The binder covers a mostly greasy face of the target: neighbouring β-strands lined with leucine, isoleucine, valine and phenylalanine, edged by loops that add histidine, asparagine and acidic side chains. The target is a transcriptional regulator from Anaerolineae, and the sequence shown may be one domain of it. The binder is a 76-residue minibinder. Structures and outcomes alike are computed, not measured: each binding effect is a prediction, obtained by scoring modelled interfaces.

Target sequence: MKLIAAILDERDVDNVMTALTGQNIHLTHISNTGGLLDSGNATLLIGVEEEHVPQVIEVIRDRAASRPSFVPYTYDSTLVSVGIAEVQVGGYLTFVLNVDHFEQV

Starting binder, the first incumbent: NNASFRFRNFKSREEISEFLGELVEEMIEQLGVDPDKRRDELERAADEILQRKGLTVEEKIAELAQRAARIYLAAQ

A model of the two together, with the target as the first chain:
């Protein structure tokens, strides 16, 4: 049995959780309980058998990978200027951990 | 996610400390190079997390993983 600790953008959490639970994969969502200024990420703890680890990683990669987002902006009301800003959204990191201390409820 | 899991009851603070220490070593192995400096940083984080009141074991694991991720990203 493996425990996957996935750290990902809070905005991608619902999409990832929906996909994993739709595949009968058990997980716990832990929100960052620190200040909002230090937060933008969440952690999923995912209990799976070893042969299912690649499946979980693939779901996370497909839905939480870093990707561009393009937003329009106007930066000065006295100058009529509209630009397109490119920002990176998402991104994730996973740890695959050997644990003997947990049970599914 | 309505399915859940929980850790078995730990018998002592020492048992939880040993468990977090095992997780530190596994996380360091997965982060790659320069393990001694990063191990020291993550071990200090684990000690800090162990002393926090009101956290479940799951919350401690999540906090440790977020600290490890932050250490990894700072090294990029």
């Amino acid at each position: 049995m493996k425990l996957i600790a996935a750290i990902l953008d809070e905005r991608d959490v619902d999409n990832v959780m929906t996909a994993l639970t739709g595949q009968n994969i058990h997980l716990t969502h832990i929100s960052n309980t620190g200040g909002l200024l230090d937060s933008g990420n969440a952690t999923l703890l995912i209990g799976v058998e070893e042969e299912h680890v690649p499946q979980v990683i693939e779901v996370i990669r497909d839905r939480a990978a870093s990707r561009p987002s393009f937003v329009p902006y106007t930066y000065d009301s006295t100058l009529v200027s509209v630009g397109i800003a490119e920002v990176q959204v998402g991104g994730y990191l996973t740890f695959v951990l050997n644990v003997d201390h947990f049970e599914q409820v | 996610n309505n399915a859940s899991f929980r850790f078995r009851n730990f018998k002592s603070r020492e048992e939880i400390s040993e468990f977090l220490g095992e997780l530190v070593e596994e996380m360091i192995e997965q982060l790659g190079v320069d393990p001694d400096k990063r191990r020291d940083e993550l071990e200090r984080a684990a000690d800090e997390i162990l002393q926090r009141k009101g956290l479940t074991v799951e919350e401690k694991i999540a906090e440790l993983a977020q600290r490890a991720a932050r250490i990894y990203l700072a090294a990029q």

In the starting model, binder strand 1 pairs through its backbone with the target's E103 and V105. Binder helix 1 lies along the target's F95, L97 and N98, and binder helix 3 covers I7, I30, T43, L45 and L93 of the target.

What happens when the first mutant combines A3V and F7Q, both near the binder's N-terminus, with E15Q in helix 1?

Result: The trio is predicted to be tolerated, and the incumbent stays. V3 keeps A3's packing on the target's H26 and adds Q104. F7 packs on the target's L3, H101 and F102, whereas Q7 only grazes H101. E15 has just a slight contact with H101, and Q15 has none that lasts. The modest gain at V3 may offset the loss at position 7, but the substitutions are not separated.

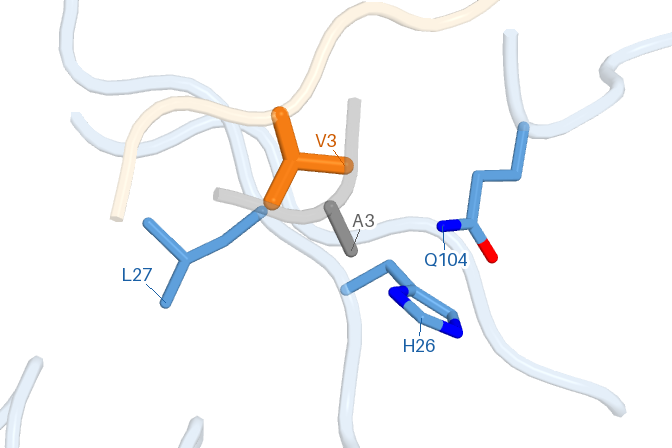
Close-up of A3V, with the old side chain gray, the new one orange and the target's H26, L27 and Q104 blue. In every panel, a dashed line is a polar contact in that particular model; the text follows the consensus of the predictions, so the two can differ.

What does the single substitution E26Q, in binder helix 1, do?

Result: It is predicted to be advantageous, and Q26 is carried forward. E26 packs on the target's L97 and N98 and hydrogen-bonds to N98 through both its backbone and its side chain. Q26 keeps the packing and the bond to N98's backbone. A likely reason is that neutral glutamine preserves the key contacts without placing a charge beside L97.

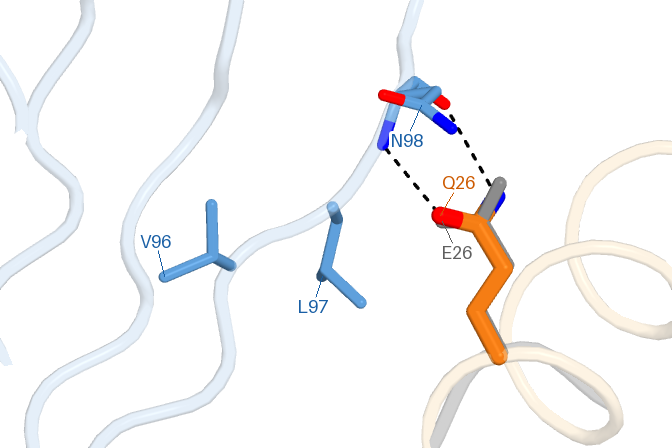
Close-up of E26Q with the target's V96, L97 and N98.

Can the new incumbent accept R6K in strand 1, F7W in the loop after it and Q26K in helix 1?

Result: Predicted affinity falls sharply, so the incumbent stands. K6 keeps the backbone pairing with the target's E103 but loses R6's salt bridge to it. W7 packs on L3 and F102, no longer on H101. K26 barely meets L97 and N98 and loses the hydrogen bond to N98's backbone, while the binder's F5 gives up L27, L45 and I46. The lost contacts at position 26 probably contribute, though no single substitution can be blamed.

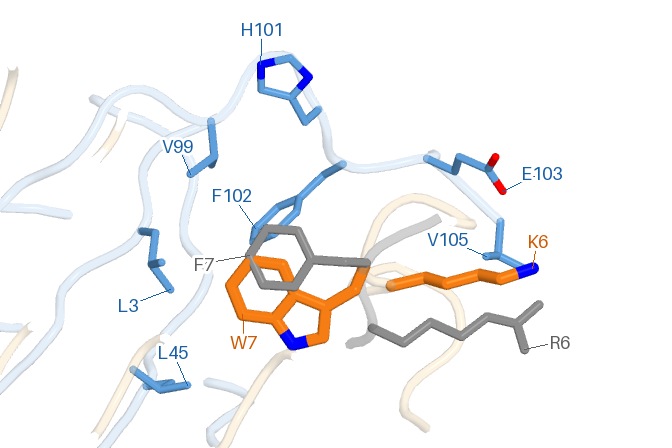
Close-up of F7W and R6K with the target's L3, L45, V99, H101, F102, E103 and V105.

How does a mutant with A3N, S4G and F5V along the N-terminal segment, plus L73R in helix 3, compare?

Result: The combination is predicted to stabilize the complex, and all four substitutions join the incumbent. N3 packs on the target's H26 and gains a backbone-to-backbone hydrogen bond with L27. G4 keeps S4's backbone bond with V105. V5 gives up much of F5's broad packing, retaining I46 and F102, but its backbone now bonds to T28. R73 only brushes I7 and N41. The added backbone bonds may compensate for the smaller side chain at position 5; the credit remains shared.

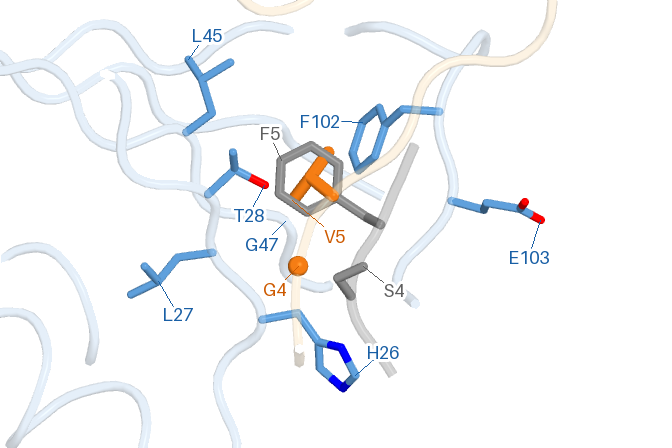
Close-up of F5V and S4G with the target's H26, L27, T28, L45, G47, F102 and E103.

What follows from R8P alone, in the loop after strand 1?

Result: It is predicted to be tolerated, with no meaningful change, and R8 stays in the incumbent. R8 packs on the target's H101 and shares a backbone-to-backbone hydrogen bond with it. P8 loses both and packs on E103 instead. Elsewhere, the binder's E59 packs on I30 and its E63 hydrogen-bonds to T33. These new contacts may balance the loss.

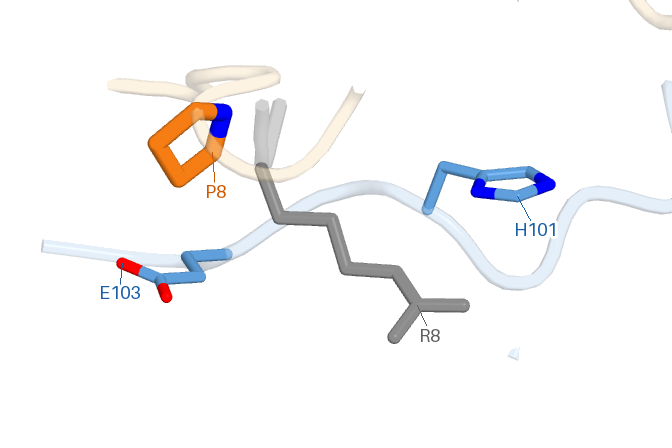
Close-up of R8P with the target's H101 and E103.

Can the interface take F7M, L23R, A68S and Y72E together, one in a loop, one in helix 1 and two in helix 3?

Result: The set is predicted to be strongly damaging, and the incumbent stands. F7 packs on the target's L3, H101 and F102, L23 on L97, A68 on F95 and Y72 on L93. The model offers no reliable placement for the mutant, so its new contacts cannot be read. R23 and E72 would bring charge to spots where the incumbent packs against leucine, a plausible but unisolated cause.

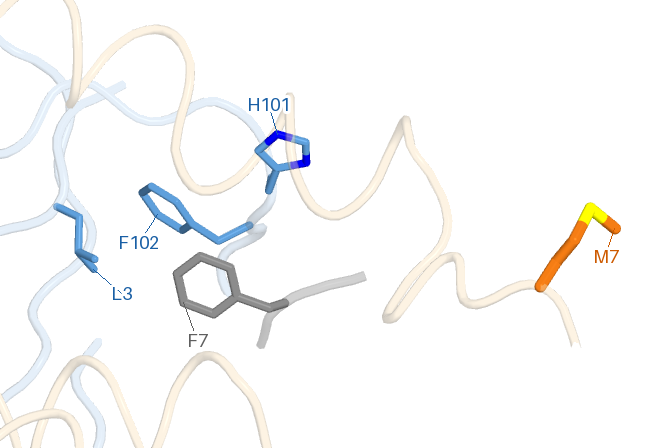
Close-up of F7M, the mutant laid onto the earlier design's pose, with the target's L3, H101 and F102.

Does removing most of a side chain in strand 1, by R6A alone, matter?

Result: Barely; the substitution is predicted to be tolerated, and R6 is retained. A6 keeps the backbone pairing with the target's E103 and the packing on V105, and the binder's E59 also packs on I30. The backbone appears to matter more here than the long, charged side chain.

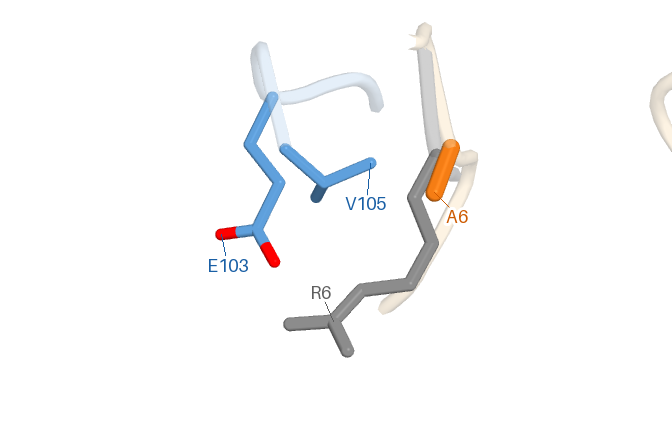
Close-up of R6A with the target's E103 and V105.

What if N3K at the N-terminus joins Q26H and M27F in helix 1 and A65V in helix 3?

Result: The mutant is predicted to destabilize the complex severely, and none of it is kept. K3 preserves N3's contacts with the target's H26 and L27, and F27 preserves M27's packing on F95 and L97. V65 even adds A5 to I7 and F95. H26 of the binder, however, loses Q26's hydrogen bond to N98's backbone, and the binder's L23 and I61 lose L97 and L3. Those losses fit the direction of the result, but do not assign it to one substitution.

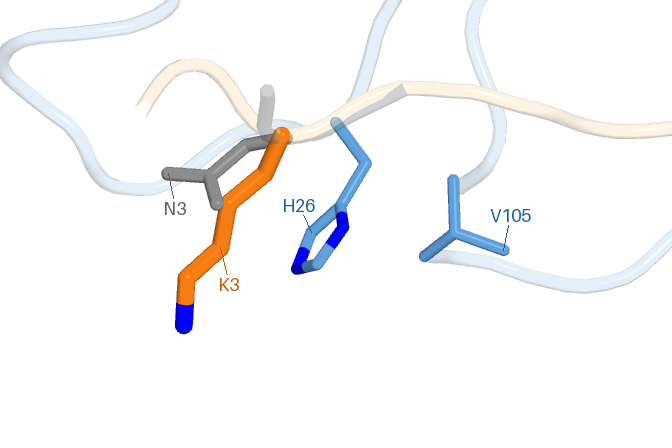
Close-up of N3K with the target's H26 and V105.

How does the incumbent respond to N2W and V5L near the N-terminus with A65K and R70K in helix 3?

Result: Predicted affinity decreases greatly, and the incumbent is unchanged. N2 only touches the target's V105 lightly, and R70 has no lasting contact. V5 packs on I46 and F102 with a backbone bond to T28, while A65 packs on I7 and F95. No dependable pose emerges for the mutant. K65 would set a charge among hydrophobic residues, which may hurt, but the contacts cannot settle the matter.

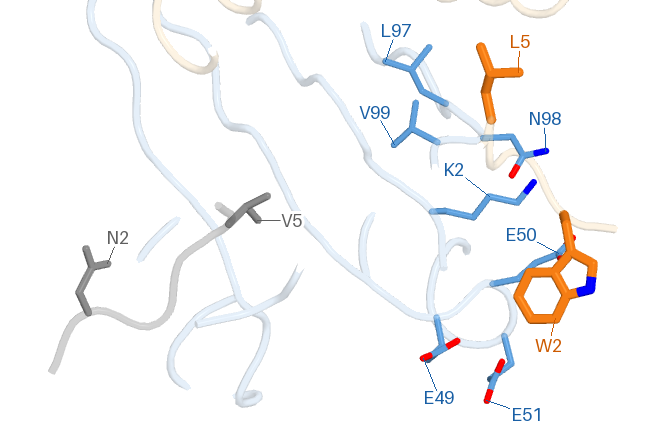
Close-up of V5L and N2W, the mutant laid onto the earlier design's pose, with the target's K2, E49, E50, E51, L97, N98 and V99.

Would R8Y and F10I in the loop, with A62Y and R70Y in helix 3, improve the fit?

Result: No; the combination is predicted to be strongly damaging, and the incumbent stands. Y8 keeps the backbone bond with the target's H101 and adds contacts with E103; I10 still packs on H101. Y62 expands A62's contacts from I30 and T43 to S31 and T33 as well, with a bond to S31's backbone. Y70 merely grazes D38. Yet the binder's N3, E58 and A65 lose L27, L45 and F95 respectively. The bulk of Y62 may disturb nearby packing, so more local contact need not mean a better predicted interface.

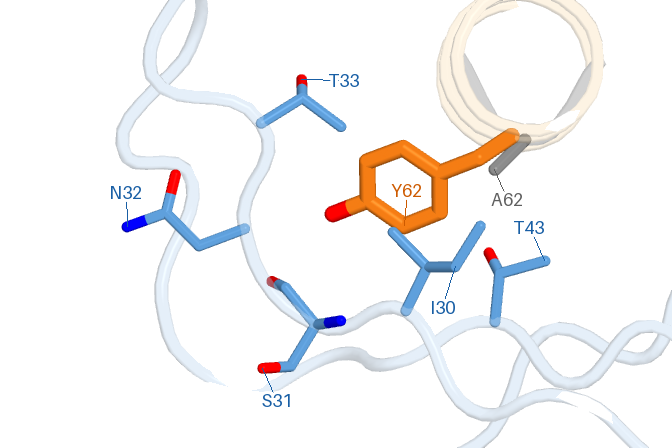
Close-up of A62Y with the target's I30, S31, N32, T33 and T43.

What changes with N3S, G4H and R6I near the N-terminus and F19Q in helix 1?

Result: Very little; the four are predicted to be tolerated together, and the incumbent remains. S3 keeps packing on the target's H26 but loses the backbone bond with L27. H4 and I6 retain their backbone bonds with V105 and E103. Q19 gives up H101, keeps V99 and bonds to D100's backbone. The preserved strand pairing may help absorb the changes, including the loss of H101 packing by the binder's F7 and F10.

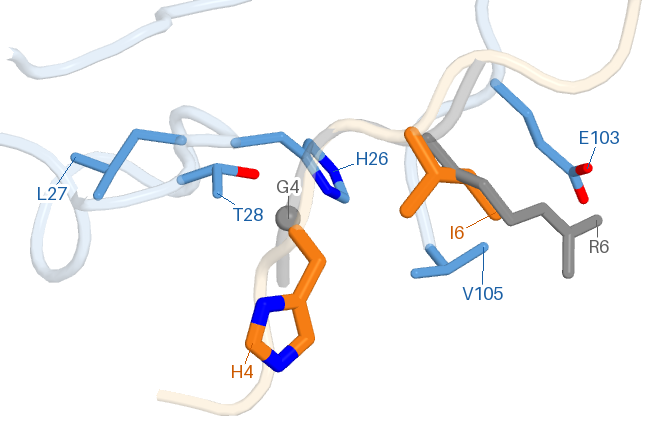
Close-up of G4H and R6I with the target's H26, L27, T28, E103 and V105.

Can V5A in strand 1, F19Y and Q30Y in helix 1, and E63I in helix 3 work together?

Result: Predicted affinity falls, and the incumbent holds. A5 loses V5's packing on the target's I46 but gains H26 and L27, including a backbone bond with L27. Y19 exchanges H101 packing for a bond to D100's backbone, and Y30 keeps Q30's contacts with F95 and V96. I63 replaces E63's hydrogen bond to N32 with packing on L36. Meanwhile the binder's L31, I61 and A65 lose F95, L3 and I7. That reduced hydrophobic contact may outweigh the gains.

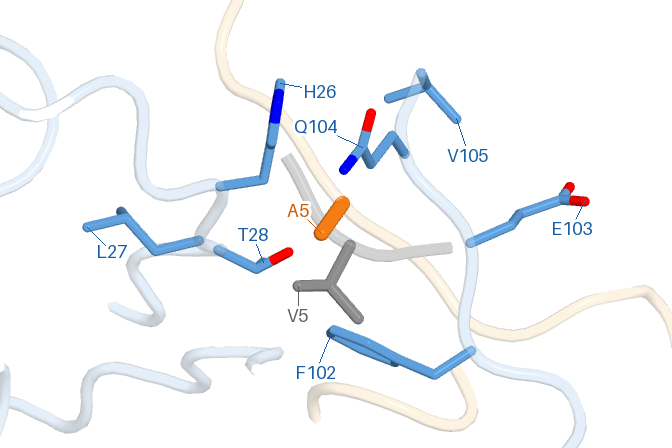
Close-up of V5A with the target's H26, L27, T28, F102, E103, Q104 and V105.

How does the interface handle F19W and Q26N in helix 1 with A62I in helix 3?

Result: The trio is predicted to be strongly damaging, and the incumbent is kept. W19 still packs on the target's V99 and H101. N26, one carbon shorter than Q26, only skims L97 and N98 and loses the bond to N98's backbone. I62 trades I30 for H29, S31 and L45 while keeping T43. The binder's N3 and V5 also lose their backbone bonds to L27 and T28. The shorter side chain at 26 is a likely contributor, not a proven sole cause.

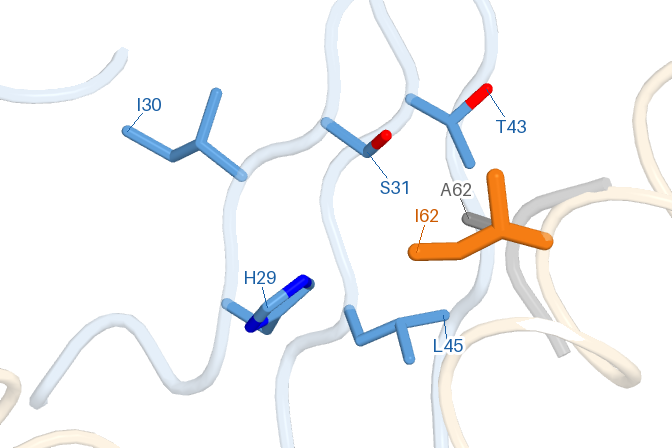
Close-up of A62I with the target's H29, I30, S31, T43 and L45.

What does V5M do on its own in strand 1?

Result: It is predicted to be tolerated, leaving V5 in the incumbent. M5 loses V5's backbone bond to the target's T28 and packing on I46, but gains L45 and keeps F102. Another flexible hydrophobic contact may compensate for the lost bond.

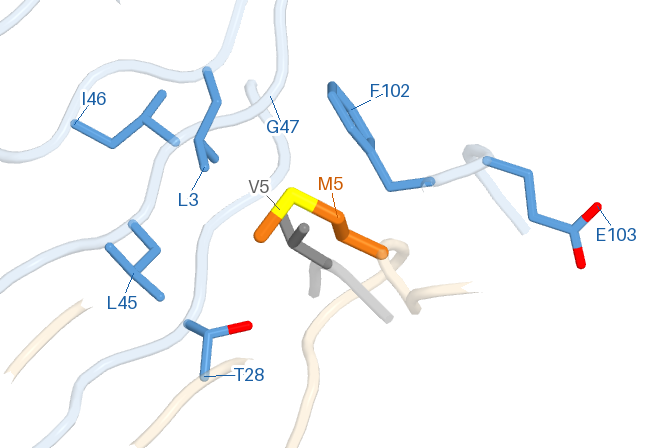
Close-up of V5M with the target's L3, T28, L45, I46, G47, F102 and E103.

And V5T in strand 1, F7W in the next loop, L31A in helix 1 and R73N in helix 3?

Result: This mutant is predicted to destabilize the complex strongly, and the incumbent stands. T5 has only slight contacts, with the target's M1, G47, E103, Q104 and V105. W7 keeps L3, H101 and F102, but A31 loses L31's packing on F95, and N73 loses R73's faint contacts. The binder's N3 also loses its backbone bond with L27. Less hydrophobic packing at 5 and 31 probably contributes; the shares are unknown.

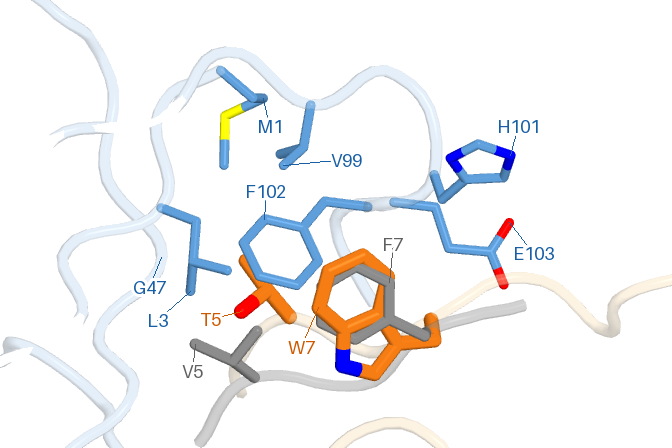
Close-up of V5T and F7W, the old binder laid onto the new pose, with the target's M1, L3, G47, V99, H101, F102 and E103.

Does an aromatic side chain help in helix 3, through R73F alone?

Result: Not noticeably; the substitution is predicted to be tolerated, and R73 stays. R73 barely reaches the target's I7 and N41, whereas F73 packs on L93. The binder's E63 also hydrogen-bonds to T33. The contacts do not explain why these additions bring no predicted gain.

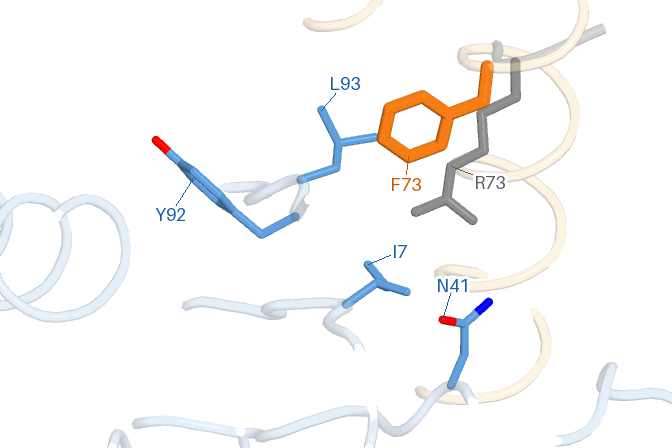
Close-up of R73F with the target's I7, N41, Y92 and L93.

What is the effect of N3I and R6K near the N-terminus with E58V and Y72L in helix 3?

Result: Predicted affinity drops steeply, and the incumbent remains. I3 gains the target's V105 but loses N3's backbone bond with L27. K6 keeps the pairing with E103, V58 adds I30 to L45, and L72 still packs on L93. The binder's V5 and A65 lose I46 and F95. These losses point the right way, but do not fully explain so large a fall.

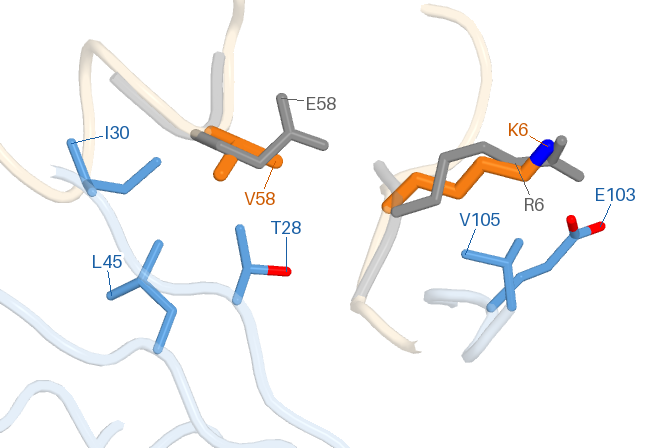
Close-up of R6K and E58V with the target's T28, I30, L45, E103 and V105.

How do N2R near the N-terminus and E58Y and R70K in helix 3 fare together?

Result: They are predicted to be damaging, though not drastically, and the incumbent stands. Y58 packs on the target's L45 just as E58 does. R2 loses N2's slight touch on V105, and K70, like R70, makes no lasting contact. The binder's V5 loses its backbone bond to T28, and its E22 lies near D100, which carries the same charge. That repulsion may contribute, but the contacts give no clear explanation.

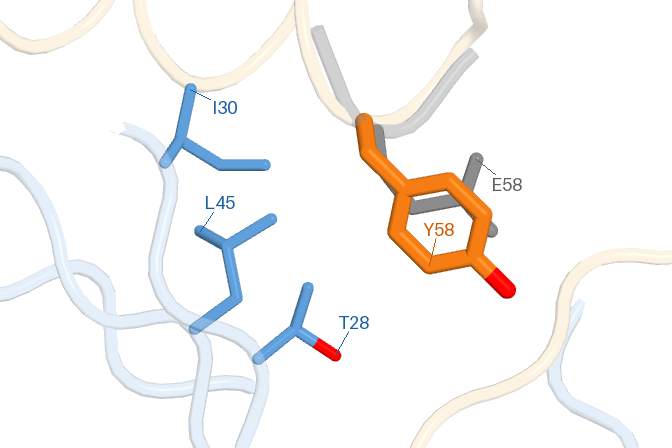
Close-up of E58Y with the target's T28, I30 and L45.

Finally for this set of questions, what do N1S at the N-terminus, R8P in the loop and E63L in helix 3 do together?

Result: The trio is predicted to be advantageous, and all three substitutions enter the incumbent. Neither N1 nor S1 has a lasting contact. P8 again swaps R8's contacts with the target's H101 for packing on E103. L63 gives up E63's hydrogen bond to N32 and packs on L36, where the binder's E59 joins it. Q66 leaves I7 and T43 for D38. Since R8P alone is neutral, the nonpolar match between L63 and L36 may help, but the trio does not isolate it.

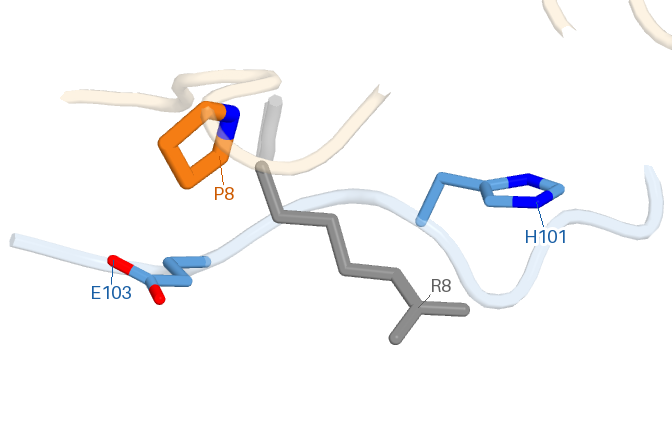
Close-up of R8P with the target's H101 and E103.

This last incumbent is the overall best, predicted to be far better than the start. It carries N1S, A3N, S4G, F5V, R8P, E26Q, E63L and L73R. In its confidently modelled interface, the binder's Q66 also bonds to the backbone of the target's D38, and R70 forms a salt bridge with D38.

Final binder: SNNGVRFPNFKSREEISEFLGELVEQMIEQLGVDPDKRRDELERAADEILQRKGLTVEEKIALLAQRAARIYRAAQ

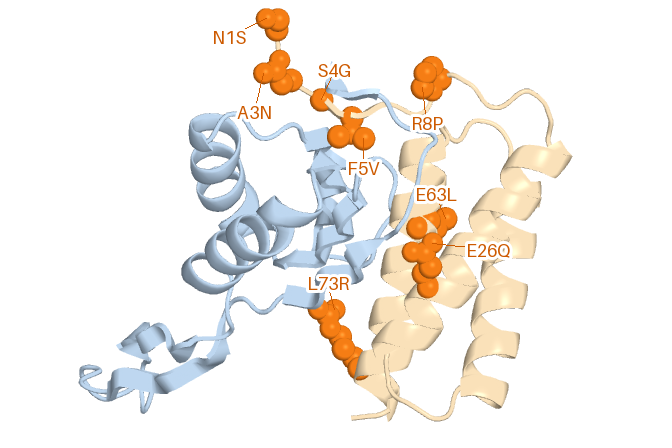
The whole final complex, target pale blue and binder pale orange, with the side chains that differ from the start as orange spheres.

What, then, does this target want from a binder? The predictions favor a strand whose backbone pairs with the target's E103 and V105, through binder positions 6 and 4. Side chains at position 6 look flexible: alanine is tolerated alone, and isoleucine within a group. Position 5 accepts valine or methionine; alanine and threonine appear only in losing groups, so their own effects are uncertain.

At position 26, the predictions favor a neutral side chain long enough to reach N98's backbone. Glutamine does this; lysine, histidine and asparagine lose that bond, each in a losing group. Around it, hydrophobic residues at 23, 27 and 31 suit the target's F95 and L97. In helix 3, small alanines at 62, 65, 68 and 69 fit against I7, I30, T43 and F95, and every mutant enlarging 62 or 65 fares far worse, though always with other changes. Y72 suits L93, and L63 is a promising partner for L36.

It seems wise to avoid placing charge against the leucine and phenylalanine patches, shortening Q26, or filling the alanine positions with bulk merely to gain contacts. Proline at 8 is acceptable, but its benefit is unproven. Where substitutions travel together, these remain leads to test one at a time.